# Fitting a nanobody to the β-sheet face of ribosomal protein bS6

An exposed β-sheet offers a binder little to reach into. On bS6, a protein of the small subunit of the bacterial ribosome, aliphatic and aromatic side chains lie among charged ones, with a tyrosine-bearing loop alongside. The chemical problem is to cover the nonpolar surface closely without burying charges or hydrogen-bonding groups that have no partner.

Target sequence: MQNSSYEVVFIVKPDAAEETLKGILQKVRDTIGGLKGEVAGADEWGKRQFAYLIRNYQDGYYFLVTFSGAPSVPKEVERTLRLNENVLRYQTVRIIREKSAAATRESQEVKSV

Starting nanobody: QVQLVESGGGVVQAGGSLRLSCAASGSISYSLIEAWYRQAPGNVRRLVAAIEVIFGGINYEDSVRGRFTISRDNAENTVSLQMNSLKPEDTAIYYCNVEYYGYGRGKPVESWGQGTQVTVSS

Residues are numbered sequentially along each chain, without an antibody numbering scheme. All structures here are modeled, and every effect on binding is an estimate that no experiment has tested. Each mutant is built on and compared with the reference, the best design up to that point. Mutations always refer to the binder.

## N59S

Binder Asn59, in CDR2, grazes target Tyr52. Serine in its place is predicted to impair binding, and the mutant cannot be placed reliably on the target. So light an original contact does little to explain the result.

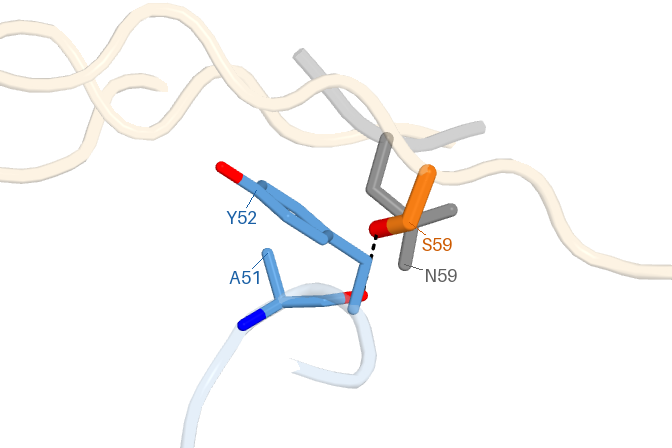
N59S beside target Ala51 and Tyr52, with the old side chain gray, the new one orange and target residues blue. These views use one predicted model apiece and draw its polar contacts as dashes; a bond that most other predictions lack is treated as absent in the text.

## L32M

Leu32 of CDR1 rests against target Trp45. The methionine mutant ranks lower, and its binding geometry is uncertain. Both side chains are hydrophobic, so the indole may be better served by a compact, branched partner than by a long, flexible one.

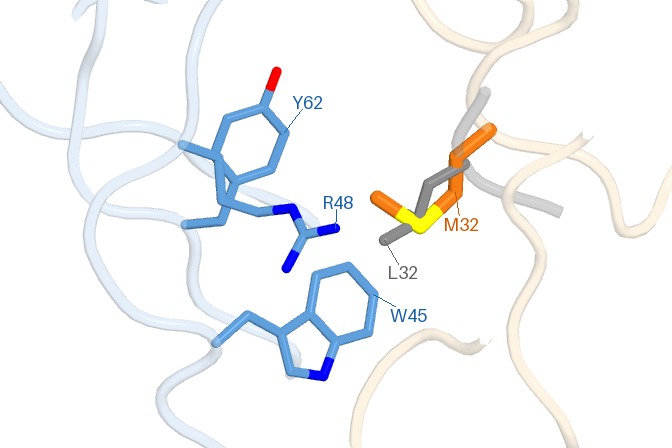
L32M with target Trp45, Arg48 and Tyr62.

## F55Y

In CDR2, Phe55 lies across target Val9, Ile11, Arg89 and Tyr90. Adding a hydroxyl to its ring is computed to be unfavorable, and no dependable complex emerges. The patch may lack either room or a hydrogen-bond partner for the extra oxygen.

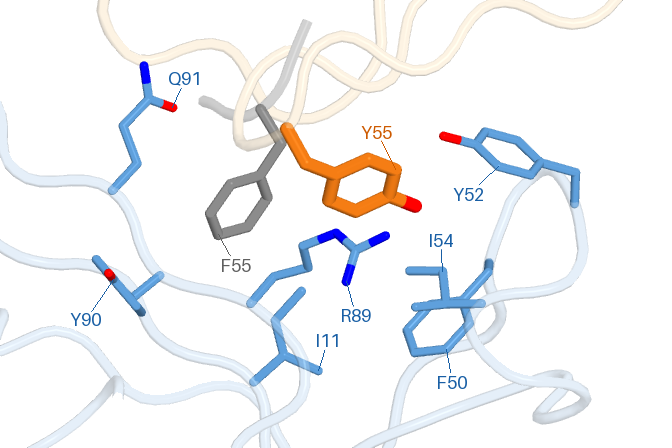
F55Y among target residues including Ile11, Arg89, Tyr90 and Gln91.

## L32F/I33L/G57R

Binder Leu32 contacts target Trp45, while Ile33 of CDR1 and Gly57 of CDR2 skim target Ala51 and Tyr52, respectively. The triple mutant ranks worse and has no well-defined placement. Added bulk at 32 or 57 could crowd the interface, but the three effects cannot be separated.

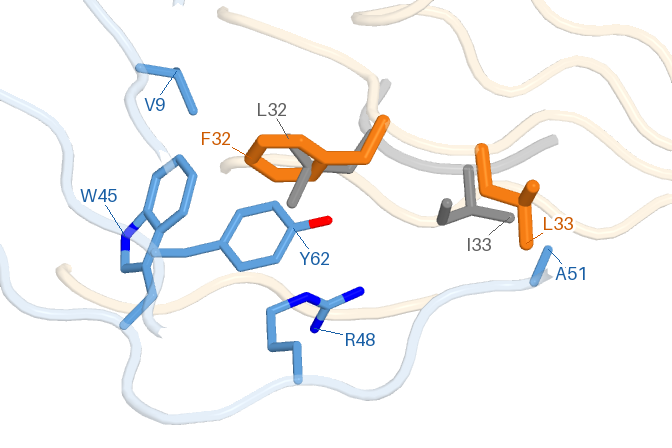
L32F and I33L with target Val9, Trp45, Arg48, Ala51 and Tyr62.

## E52T

Glu52 of CDR2 leans on target Tyr52. Shortening it to threonine is predicted to impair binding, and the new contacts are uncertain. Glutamate can lay its methylene groups along an aromatic ring, a reach that threonine may lack.

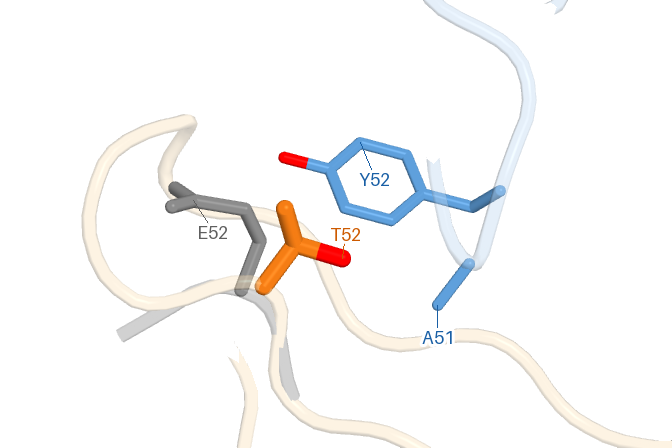
E52T, overlaid on the reference pose, near target Ala51 and Tyr52.

## E52L/F55R/K107P

Binder Glu52 meets target Tyr52, Phe55 covers the patch around target Val9 and Ile11, and Lys107 of CDR3 brushes target Trp45. Together the mutations are computed to be unfavorable, with no trustworthy binding mode. Arginine at 55 would bring charge to nonpolar surface near target Arg89, though either other mutation could contribute.

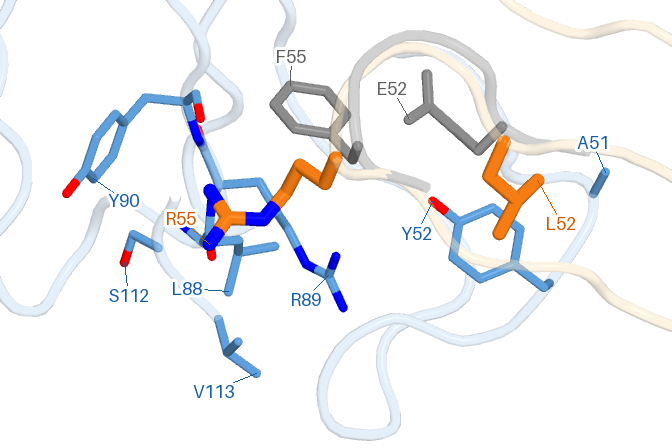
F55R and E52L, overlaid on the reference pose, with target Ala51, Tyr52, Arg89 and Tyr90.

## F55W/Y103R/G104L

This mutant enlarges Phe55 on the same patch and alters two CDR3 residues: Tyr103, in glancing contact with target Glu7, Ile95, Ile96 and Glu98, and Gly104, which just reaches target Asp43. It ranks lower, and its orientation is unresolved. Tryptophan may be too large, or the CDR3 loop may be disturbed.

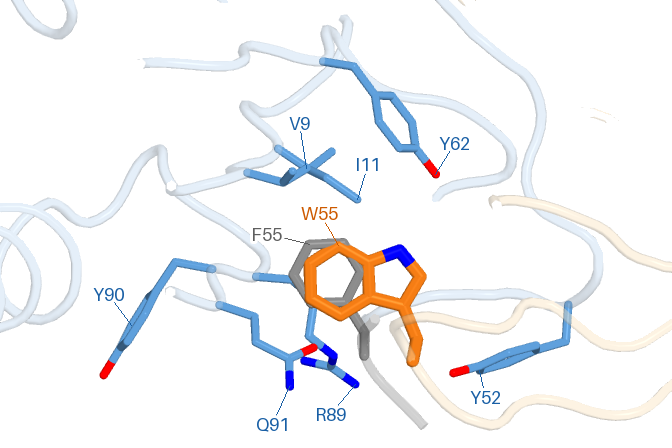
F55W among target Val9, Ile11, Tyr62, Arg89, Tyr90 and Gln91.

## N59E

Here binder Asn59, at the edge of target Tyr52, becomes longer and acidic. The change is predicted to impair binding and leaves the complex poorly defined. Since serine is also disfavored, asparagine's particular size and neutral amide may matter, although the contacts do not show how.

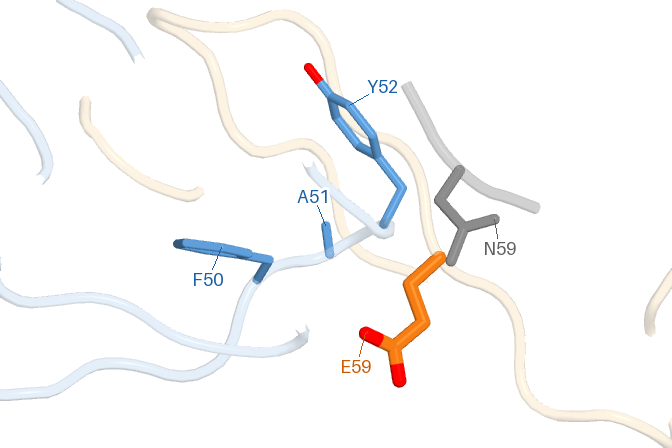
N59E near target Phe50, Ala51 and Tyr52.

## G104S

Binder Gly104 makes only marginal contact with target Asp43. Serine ranks worse, again without a credible placement. Glycine permits backbone angles that other residues resist, so the cost may lie in the shape of CDR3.

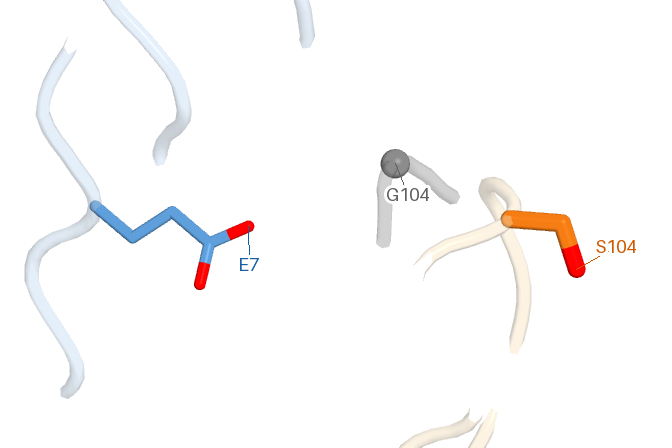
G104S with target Glu7.

## L32Q/G104A/P108A

Binder Leu32 touches target Trp45, Gly104 lies at the fringe of target Asp43, and Pro108 of CDR3 sits against target Trp45 and Arg48. The combination is computed to be unfavorable, and its contacts cannot be assigned. A polar group at 32 or the loss of glycine could be responsible; the result says little about P108A itself.

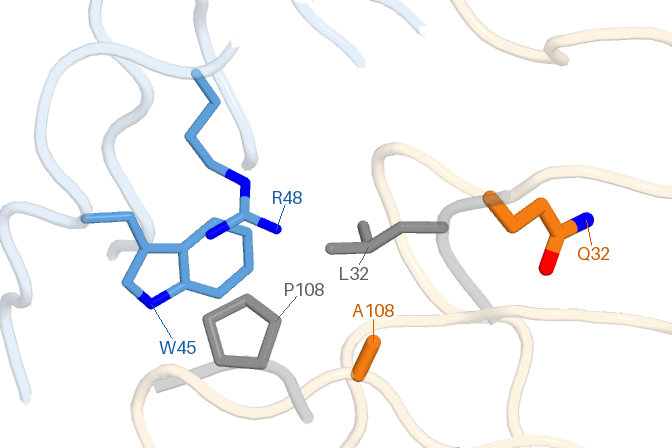
L32Q and P108A with target Trp45 and Arg48.

## Y101V

Tyr101 of CDR3 hydrogen-bonds to target Glu7 and contacts target Trp45 and Leu64. Valine is predicted to improve binding, and this mutant becomes the reference.

Val101 keeps only the Trp45 contact. The nanobody repositions, however, and its CDR1 Tyr30 now hydrogen-bonds to Glu7 and lies against Trp45 and Leu64. Trimming one tyrosine apparently lets another take over its role in a better overall fit.

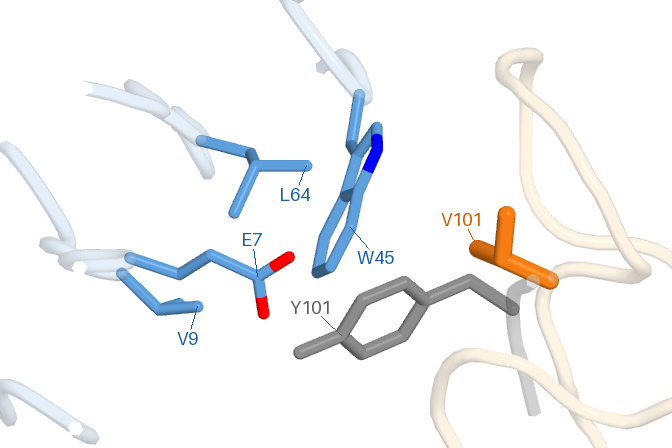
Y101V with target Glu7, Val9, Trp45 and Leu64.

## P108A

Binder Pro108, against target Trp45 and Arg48, is now replaced on its own. The mutant ranks higher, and Ala108 is carried forward.

Alanine retains both contacts, while its backbone hydrogen-bonds to the backbone of Trp45 and also to Arg48. Proline has no amide hydrogen to donate, so replacing it plausibly lets CDR3 pair with the target strand. Binder Ile54 is not the only way to meet the sheet closely: Leu32 now reaches target Tyr62, and binder Glu52 meets target Ala51.

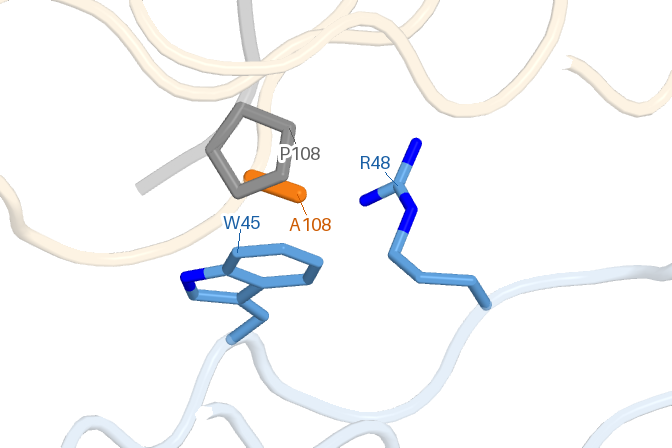
P108A with target Trp45 and Arg48.

## Y30R

Binder Tyr30 hydrogen-bonds to target Glu7 and nestles against it and target Trp45, Leu64 and Arg105. Arginine is computed to be unfavorable.

It forms a salt bridge with Glu7 but gives up the ring's packing, and the new contacts with target Tyr62 and Ala51 disappear. An exposed ion pair probably cannot repay the lost nonpolar coverage.

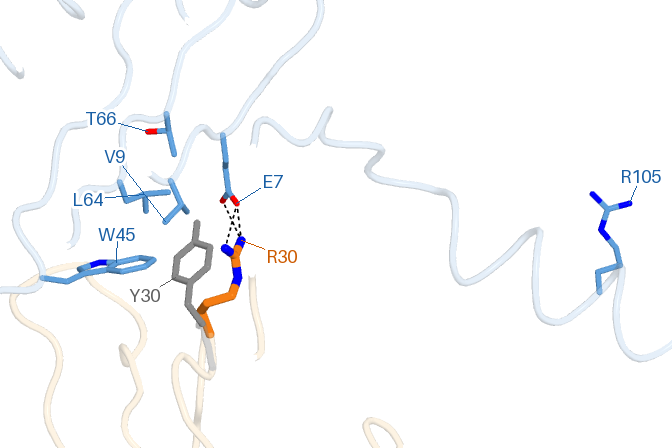
Y30R with target Glu7, Val9, Trp45, Leu64, Thr66 and Arg105.

## L32I/K107R/E110D

Binder Leu32 contacts target Trp45 and Tyr62. In CDR3, Lys107 grazes target Glu44 and Trp45, and Glu110 grazes target Arg48. This conservative set ranks better and becomes the reference.

Ile32 keeps both aromatic neighbors, Arg107 runs lightly along target residues 44 to 47, and Asp110 forms a salt bridge with Arg48. Binder Arg105 also pairs with target Asp43, while binder Asn59 loses a hydrogen bond to the backbone of target Ala51. Better charge pairing is a plausible explanation, but no single mutation can be credited.

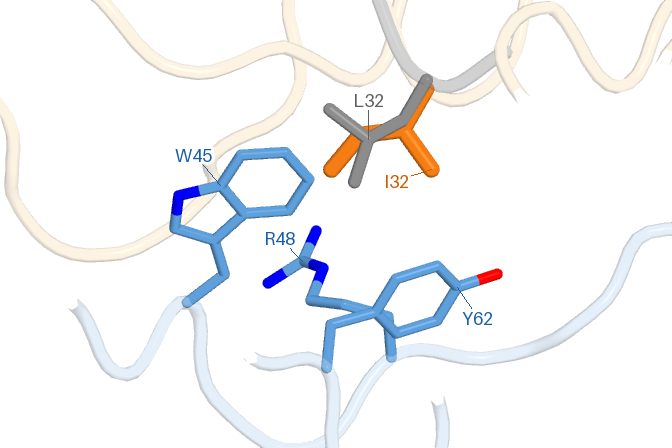
L32I with target Trp45, Arg48 and Tyr62.

## I32E/F55L/D110G

Binder Ile32 lies against target Trp45 and Tyr62, Phe55 spans target Val9, Ile11 and residues 89 to 91, and Asp110 pairs with target Arg48. The mutant ranks far worse, with no reliable model of the complex. It puts charge beside aromatic rings, removes the phenyl ring and deletes a salt bridge, any of which could be costly.

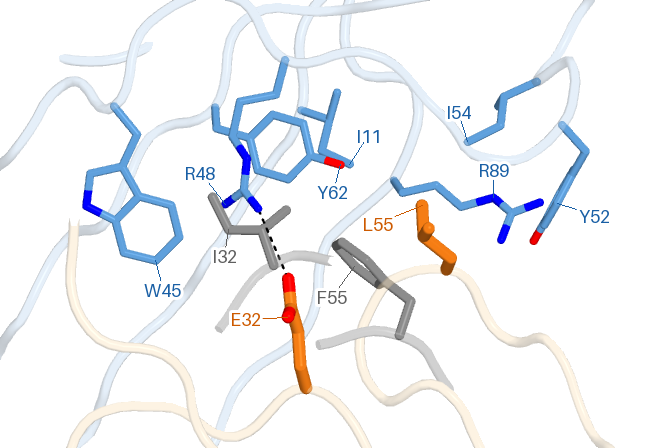
F55L and I32E with target Ile11, Trp45, Arg48, Tyr62 and Arg89.

## I33V/G56K/E99A

Binder Ile33 skims target Gln49, Phe50 and Ala51, Gly56 of CDR2 has no persistent partner, and Glu99 of CDR3 forms a salt bridge with target Arg48. The set is predicted to improve binding, and all three mutations are kept.

Neither Val33 nor Lys56 consistently touches the target, and Ala99 only brushes Arg48. As the nanobody resettles, its framework Leu47 meets target Ala51 and its Ile54 contacts target Gln91, while Ala108 loses its hydrogen bond to Arg48. With Asp110 serving that arginine, Glu99 may be dispensable, but the source of the gain is not isolated.

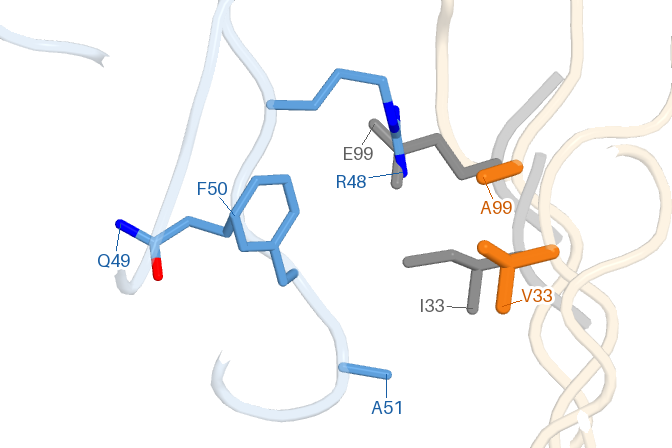
E99A and I33V with target Arg48, Gln49, Phe50 and Ala51.

## Y30R in the I33V/G56K/E99A background

Binder Tyr30 still hydrogen-bonds to target Glu7 and contacts target Trp45 and Leu64. Here arginine ranks far lower.

Arg30 pairs with Glu7 and touches Trp45, but misses Leu64. The binder moves, and its Ile54 loses contact with target Gln91. Both backgrounds suggest that this position needs the ring's coverage as well as a polar tip.

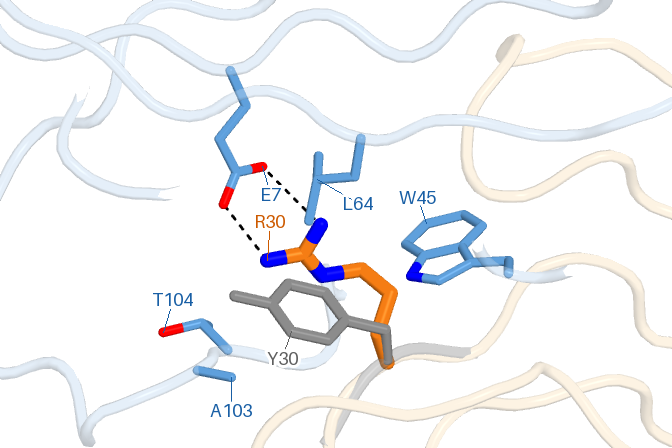
Y30R, with the reference binder overlaid on the new pose, near target Glu7, Trp45 and Leu64.

## The resulting design

The best design carries L32I/I33V/G56K/E99A/Y101V/K107R/P108A/E110D. It ranks far higher than the starting nanobody, and its interface is predicted with confidence.

Final sequence: QVQLVESGGGVVQAGGSLRLSCAASGSISYSIVEAWYRQAPGNVRRLVAAIEVIFKGINYEDSVRGRFTISRDNAENTVSLQMNSLKPEDTAIYYCNVAYVGYGRGRAVDSWGQGTQVTVSS

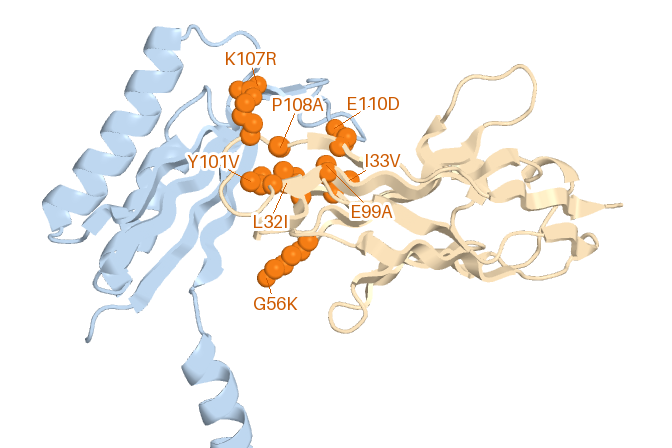
The final complex, with the target pale blue, the binder pale orange and mutated side chains as orange spheres.

## What this target asks of a binder

The predictions favor close nonpolar coverage of target Trp45, shared by binder Tyr30, Ile32, Ile54 and Val101. Position 30 is best served by tyrosine, which also covers target Leu64 and hydrogen-bonds to target Glu7. Position 32 suits a branched aliphatic residue, and 101 one small enough to leave Tyr30 room. Binder Ile54 and Phe55 cover the neighboring patch around target Val9, Ile11 and Gln91, where no mutant replacing the phenylalanine ranks as well.

Around this core, the models favor alanine at 108, whose backbone can pair with that of target Trp45, and aspartate at 110 facing target Arg48. Binder Glu52 and Asn59 are best kept beside target Tyr52, as is glycine at 104 in CDR3.

The predictions argue against trading the ring at 30 for a salt bridge, adding polarity or bulk at 32 or 55, and judging a mutation by its own contacts alone, since a smaller side chain can let its neighbors fit better.